# Binding a helix and its neighboring loops on a cupin

How does a small protein hold a surface that is greasy in one place and polar right beside it? The site in question lies on a cupin-superfamily mannose-6-phosphate isomerase from Sphingomonadaceae. A helix presents leucine, alanine and valine between charged side chains, while adjacent loops expose backbone groups and carboxylates that are costly to strip of water.

The target sequence: MAIFNKDMIDLANRNTLWQKEVYRDRKIQIVLMSIPAGEEIGMETHPADQTTFIVSGEAQVVIDGHSTKAGANHMVVVPKGSQHNVINKGSGDLKLFSVYAPPAEPEGAAFKTKEEAEEAEKGLLSKAADKVKEAVGR

The starting design, a 92-residue minibinder: GKKTKKELRELMKANKQTMKELKELRDGIKEYIVEKKAQHKEAEEAGDAEAAEEAWSPADAREFKEVLRVIRQRYSNAEGAYDMARKELKAL

Computed backbone of the complex, before any changes:
């Protein structure tokens, strides 16, 4: 089997996508993010433990209402079930990667922008809802 | 600024409604999956591999696993937003 062994600083700095999965197995998922200046992930809660490493830029990380600053080479742990947000407080792109245990983000994620990721999610739910309605209403 | 009591109550109500709707959708999705898997098994036992694949394929399984993940994520977000608004209201 191939071993995942990557220079994560290089990968995260080169990444221009809002969200990009670079590793997944049954137990963990590794995702790169590039968050434009003035943007944020948005308040979320995952059924997974999340470790986020800031590669470059300045972040405000909110966990269960408590705020902390995180710059380059800082790691923040978000326990399973905690409400959290990551806010870009810098003037350039915020580059980071996160490890989820177990996987929590879309399999094979490769979204250029926050809007693209949100539209994909909405489309998926709308399609599923329509299928359920058709099955019930036959 | 800070939200008013009215605004906090409206946030709680909206998020509670969202949770209810997501739970109903999740339950409907689960029932749909059960029905489709049963159709697959029935076609497979009848030796009709094409009908079995049409009823429920590996691609369908991947799609609906993602659907349930999204529903769970949105439910968790709504629950968290409800809890936050509730705590802020109590602090006023």
């Amino acid at each position: 089997m191939a071993i995942f062994n990557k220079d994560m600083i290089d990968l995260a700095n080169r990444n221009t996508l809002w969200q990009k999965e670079v590793y997944r197995d049954r137990k963990i998922q590794i995702v790169l993010m590039s968050i434009p200046a003035g943007e944020e992930i948005g308040m979320e809660t995952h059924p997974a433990d999340q470790t986020t490493f800031i590669v470059s830029g300045e972040a405000q990380v909110v966990i269960d209402g408590h705020s902390t600053k995180a710059g380059a080479n800082h790691m923040v742990v978000v326990p399973k079930g905690s409400q959290h947000n990551v806010i870009n407080k810098g003037s350039g792109d915020l580059k980071l990667f996160s490890v989820y245990a177990p996987p929590a983000e879309p399999e094979g994620a490769a979204f250029k922008t926050k809007e693209e990721a949100e539209e994909a999610e909405k489309g998926l739910l709308s399609k599923a809802a329509d299928k359920v309605k058709e099955a019930v209403g036959r | 600024g800070k939200k008013t009591k009215k605004e906090l109550r409206e946030l709680m109500k909206a998020n509670k409604q969202t949770m209810k709707e997501l739970k109903e959708l999740r339950d409907g999705i689960k029932e749909y999956i059960v029905e489709k898997k049963a159709q697959h098994k029935e076609a497979e036992e009848a030796g009709d591999a094409e009908a079995a694949e049409e009823a429920w394929s590996p691609a369908d399984a991947r799609e609906f696993k993602e659907v349930l993940r999204v529903i769970r994520q949105r439910y968790s977000n709504a629950e968290g937003a409800y809890d936050m608004a509730r705590k802020e209201l109590k602090a006023l």

All structures and outcomes here are computed, not measured, and real binding may differ.

In the starting model, binder helix 1 lays Leu25, Ile29 and Tyr32 against the target helix. Binder helix 3 runs from that same helix across to the loops. Each variant is made from, and compared with, the parent sequence, meaning the best design so far.

## Helix 1 against the target helix

Glu35→Asp makes no appreciable difference in silico. Neither acid holds a steady contact with the target from this helix 1 position, so the shorter chain probably has little to lose. The parent sequence keeps glutamate.

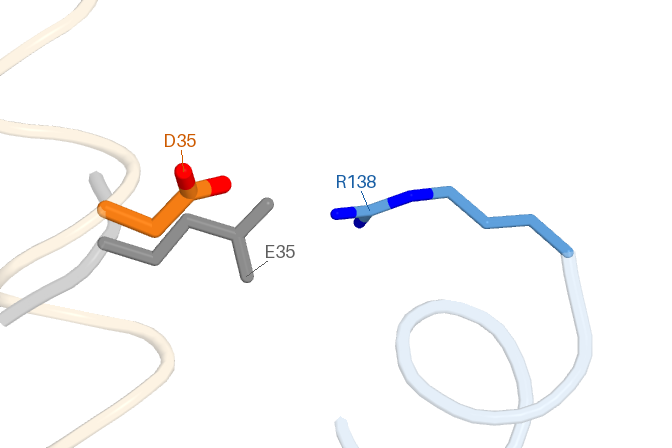
Glu35→Asp near target Arg138, with the old side chain in gray, the new one in orange and target residues in blue. Dashes in these pictures mark polar contacts in a single prediction; only those that persist from model to model count as bonds in the text.

Leu25→Phe is predicted to boost binding. Both side chains reach from helix 1 to target Ala129, and the broader ring may cover that small nonpolar residue better. Elsewhere, binder Glu63 meets target Lys127, while binder Ile71 and Ser76 ease away from their partners. This variant becomes the parent sequence.

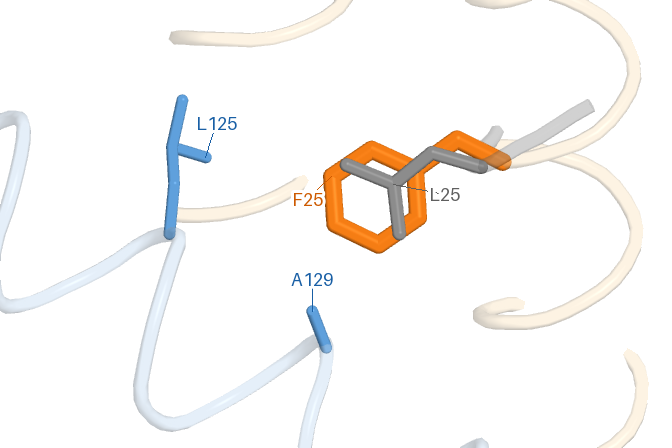
Leu25→Phe beside target Leu125 and Ala129.

## Helix 3, the loops and the neighboring nonpolar patch

Gln73→Arg is computed to be neutral and is not kept. The glutamine hydrogen-bonds to target His46 and the backbone of target Thr45. Arginine instead leans on His46 and forms a salt bridge with target Glu121, apparently an even trade.

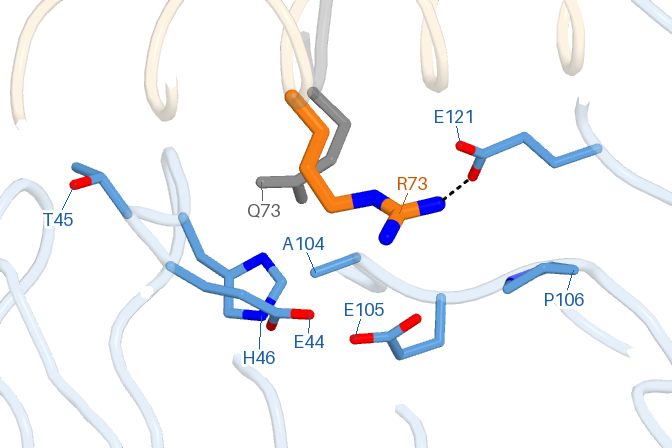
Gln73→Arg among target residues including Thr45, His46 and Glu121.

Phe25→Trp + Arg69→Glu + Gly80→Thr underperforms in silico. Tryptophan contacts target Leu125 in place of Ala129. Arg69 hydrogen-bonds to the backbone of target Ala104 and lies along Glu105 and Pro106, whereas glutamate, unable to donate that bond, only grazes target Pro47. Threonine gains a hydrogen bond to target Gln83, but binder Gln73 and Asn77 lose theirs to target His46 and Thr45, respectively. The cost cannot be assigned to one mutation.

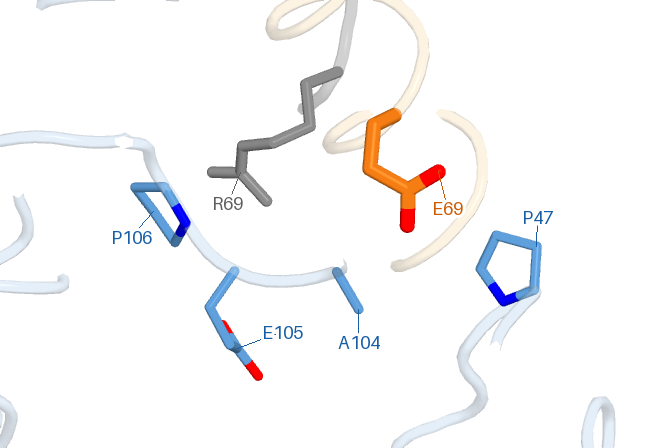
Arg69→Glu with target Pro47, Ala104, Glu105 and Pro106.

With Gly80→Leu, the modelled interaction gets weaker. Glycine only brushes target Thr45 and Gln83. Leucine settles against Gln83, but binder Met84 loses target Asp64. A side chain here may keep helix 3 from seating closely against the loops.

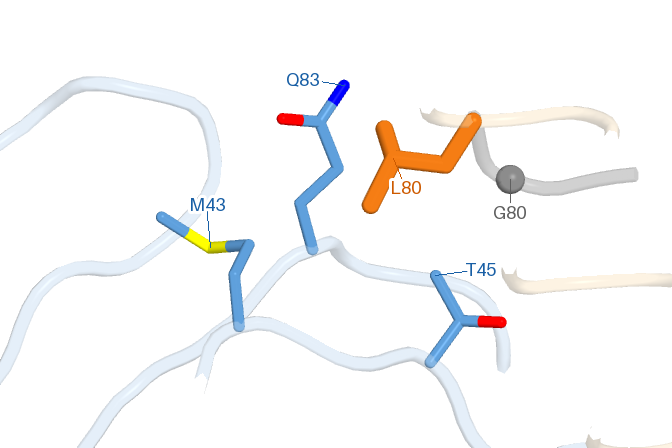
Gly80→Leu near target Met43, Thr45 and Gln83.

Tyr32→Arg + Val70→Ala + Ser76→Asn is computed to be strongly unfavorable. In the parent sequence, Tyr32 covers target Lys131, Val132 and Ala135, Val70 rests on target Glu121 and Leu125, and Ser76 skims the loops. The variant cannot be placed reliably on the target, so its contacts are unknown. Loss of nonpolar surface from both binder helices is a plausible cause, though no mutation is isolated.

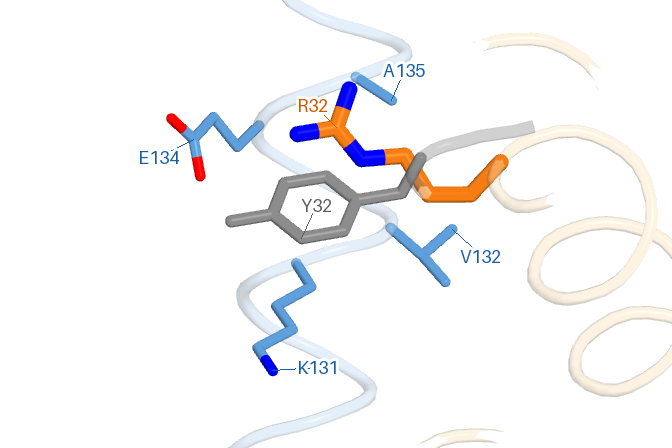
Tyr32→Arg with target Lys131, Val132, Glu134 and Ala135.

Glu66→Ile is predicted to diminish binding sharply. Glutamate lies against target Pro106 and Leu124; isoleucine retains Leu124 but exchanges Pro106 for target Glu107. Nearby, binder Arg69 loses its hold on target Ala104 and Glu105 and approaches the like charge of target Arg24. The branched side chain may therefore do its harm indirectly, by unsettling a neighbor.

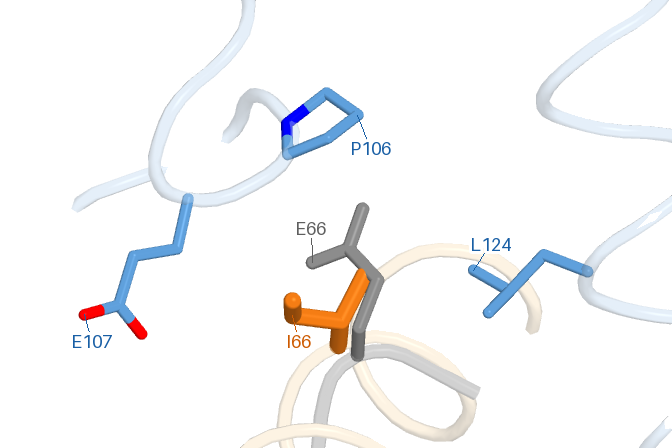
Glu66→Ile beside target Pro106, Glu107 and Leu124.

With Gly80→His, the modelled interface deteriorates. The ring presses on target Gln83, which glycine scarcely reaches, and binder Met84 again parts from target Asp64. Since a polar ring fares like leucine, bulk seems a likelier problem than polarity.

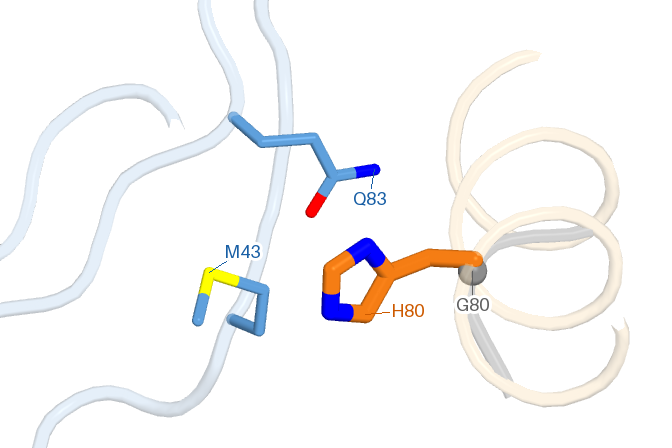
Gly80→His near target Met43 and Gln83, with the old binder superimposed on the new pose.

Lys65→Gly leaves predicted binding about where it was. The salt bridge to target Glu107 disappears, and glycine offers no lasting contact in return. That ion pair seems to contribute little, as is common when water competes for both charges. The parent sequence retains lysine.

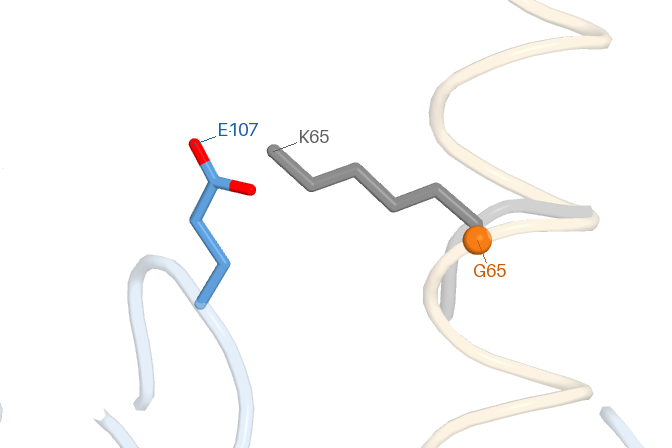
Lys65→Gly opposite target Glu107.

Gly80→Thr, now on its own, underperforms in silico. Threonine makes fuller contact with target Gln83 than glycine does, and binder Met84 once more loses target Asp64. Even a modest side chain appears too large. The Met84 contact is unlikely to be the whole explanation, because Gln73→Arg also loses it without a net penalty.

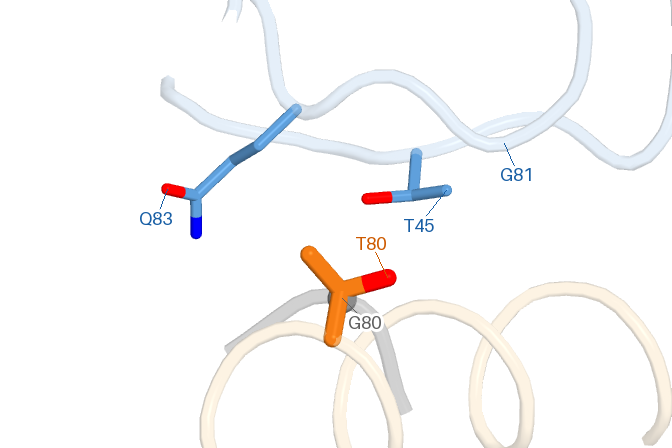
Gly80→Thr with target Thr45, Gly81 and Gln83.

## Along the face of the target helix

Phe64→Val + Arg69→Glu + Arg74→Tyr makes the modelled interaction much weaker. Valine falls short of target Ala128 and Lys131, which the phenyl ring covers. Glu69 pairs with target Arg24 but gives up the backbone bond to target Ala104. Tyr74 stays on target Leu125 while replacing the salt bridge to target Glu121 with a hydrogen bond. Removing both arginines beside an acidic surface may be costly, although their share cannot be separated from that of position 64.

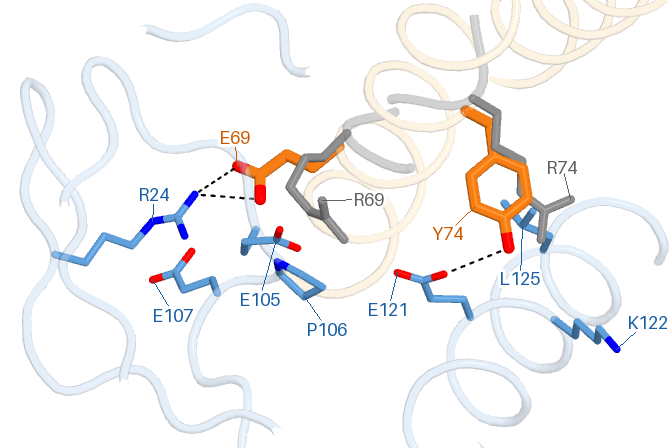
Arg74→Tyr + Arg69→Glu among target residues including Arg24, Glu105, Glu121 and Leu125.

Val67→Leu is computed to be unfavorable. From helix 3, valine fits against target Leu124 and Ala128. Leucine reaches target Leu125 as well, yet binder Tyr32 loses target Val132. The extra carbon may wedge the helices apart, gaining local contact at the expense of the wider fit.

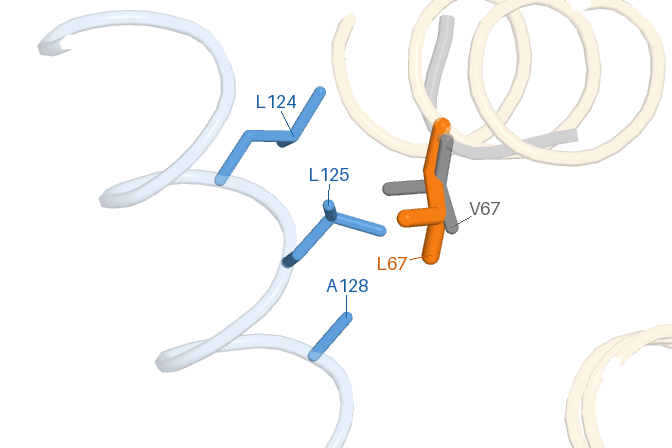
Val67→Leu against target Leu124, Leu125 and Ala128.

Val67→Trp + Gln73→Glu + Met84→His is predicted to diminish binding. Tryptophan spreads onto target Lys127 and Lys131, while binder Glu63 loses its salt bridge to Lys131 and binder Tyr32 again leaves target Val132. Glu73 still bonds to target His46 but no longer to the Thr45 backbone, and His84 keeps target Gln83 but not Asp64. Crowding at position 67 would fit the leucine result, though any of these mutations could contribute.

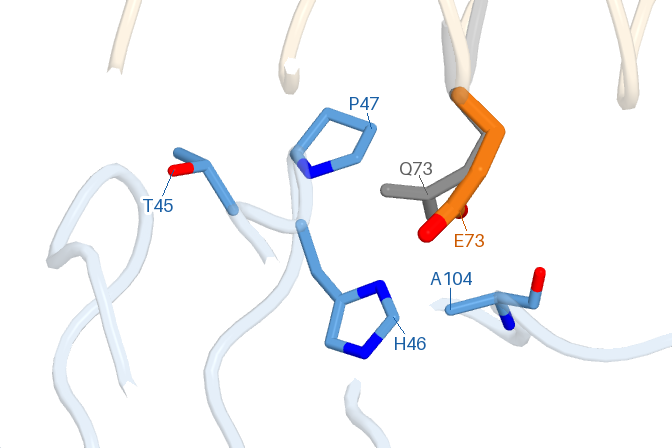
Gln73→Glu with target Thr45, His46, Pro47 and Ala104.

Glu35→Ile + Phe64→Met + Asp83→Arg outperforms the parent sequence in silico. Isoleucine finds a nonpolar partner in target Val136, which neither acid at position 35 engages. Methionine touches target Ala128 and Lys131 more lightly than phenylalanine does, and binder position 83 has no stable contact before or after. Binder Glu31 also meets Val136, and Phe25 extends over target Leu125 and Ala128. Better seating of helix 1 is a reasonable reading, but the credit belongs to the set, and all three mutations enter the parent sequence.

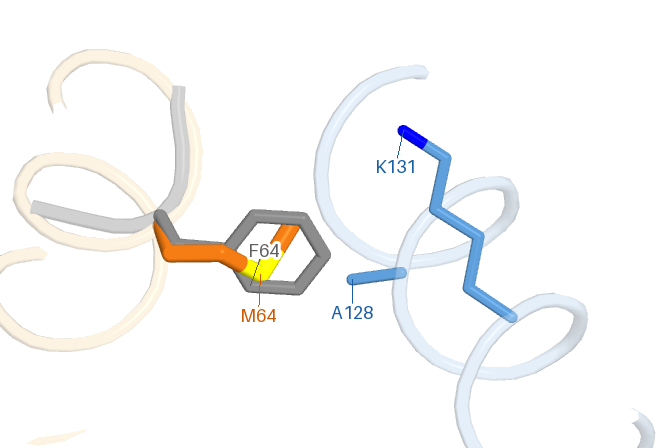
Phe64→Met beside target Ala128 and Lys131.

With Phe25→Tyr, the modelled interface deteriorates. Phenylalanine now spans target Leu125, Ala128 and Ala129. Tyrosine stays on Leu125 and hydrogen-bonds to its backbone, but leaves both alanines. Satisfying the hydroxyl may draw the ring off its nonpolar seat.

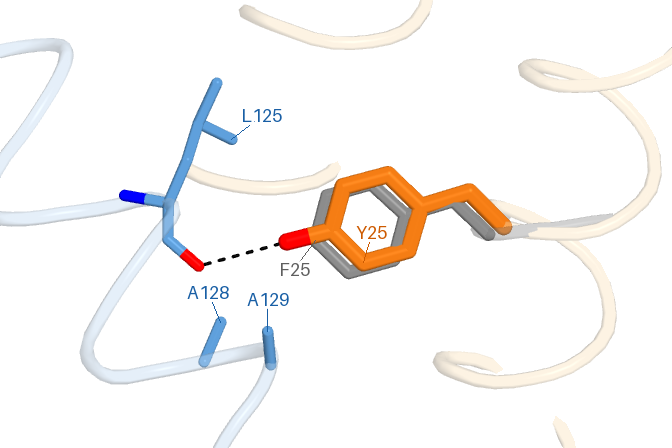
Phe25→Tyr with target Leu125, Ala128 and Ala129.

## The rims of the interface

Glu31→Asp + Glu66→Ile + Ser76→Tyr is computed to be unfavorable. The shorter Asp31 keeps target Val136 but loses the salt bridge to target Arg138. Ile66 again gives up target Pro106, with binder Arg69 moving near target Arg24. Tyr76 lies on target Thr45 and Pro47, which serine hardly reaches. The earlier result for Glu66→Ile makes it a suspect, while the effects of the other two remain unresolved.

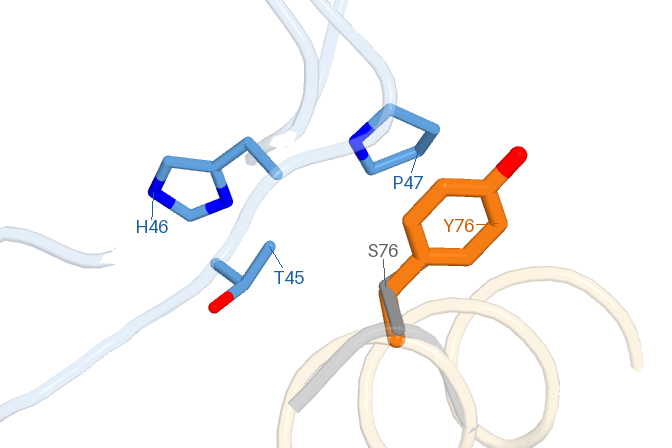
Ser76→Tyr near target Thr45, His46 and Pro47.

Gly28→Ala + Ile29→Val + Gln39→Ala performs on a par with the parent sequence in silico and is not carried forward. Position 28 only skims target Val132 and Val136 either way, valine draws back from Val132, and position 39 remains without a steady partner. These helix 1 changes seem tolerated, at least together.

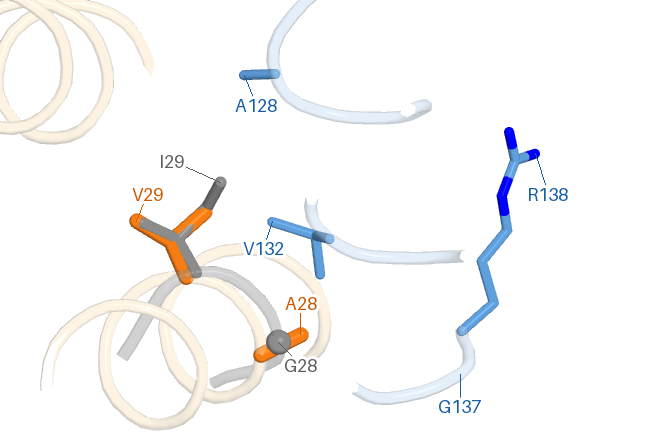
Gly28→Ala + Ile29→Val with target Ala128, Val132, Gly137 and Arg138.

Arg72→Leu leaves the modelled interaction essentially unchanged, and arginine stays. Both side chains rest on target Pro47, which suggests that this helix 3 position works through its hydrocarbon portion and has little need of charge.

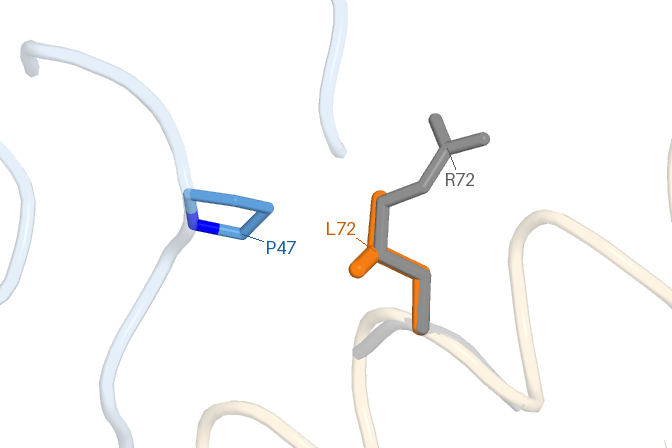
Arg72→Leu against target Pro47.

## The interface as a whole

The best design overall carries Leu25→Phe + Glu35→Ile + Phe64→Met + Asp83→Arg. It far outperforms the starting design in silico, and its interface is predicted with confidence.

Its sequence: GKKTKKELRELMKANKQTMKELKEFRDGIKEYIVIKKAQHKEAEEAGDAEAAEEAWSPADAREMKEVLRVIRQRYSNAEGAYRMARKELKAL

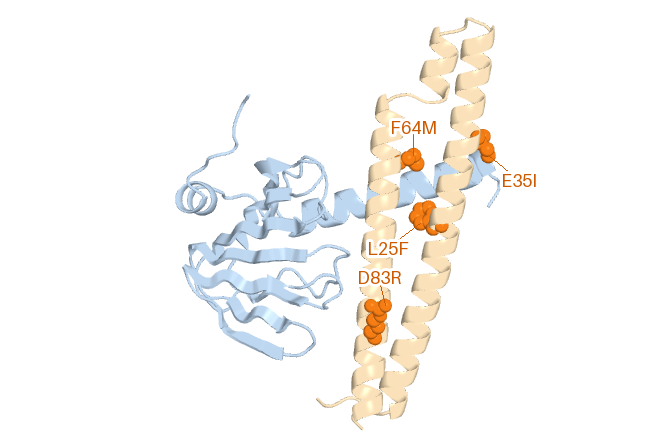
The final complex, with the target in pale blue, the binder in pale orange and side chains that differ from the start as orange spheres.

Along the target helix, the predictions favor nonpolar side chains of well-matched size. On the binder, that means phenylalanine at 25, a compact valine at 67, and Tyr32 and Val70 alongside, though these two are changed only in combination. Ile35 extends the patch to target Val136 and is favored in the company of Met64 and Arg83. Complementary charges border this surface: binder Glu31 with target Arg138, binder Glu63 with target Lys127 and Lys131, and binder Arg74 with target Glu121.

At the loops, the favored models offer hydrogen bond donors to the target backbone through binder Arg69, Gln73 and Asn77, with glutamate at 66 and glycine at 80. Binder positions 65 and 72 look more forgiving, and 73 accepts arginine.

The predictions argue against a side chain at 80, extra bulk at 67, a ring hydroxyl at 25 and isoleucine at 66, as well as combinations that reverse the charge at 69 or strip away Tyr32 and Val70. On this target, an added contact tends not to help when it displaces the packing and hydrogen bonds around it.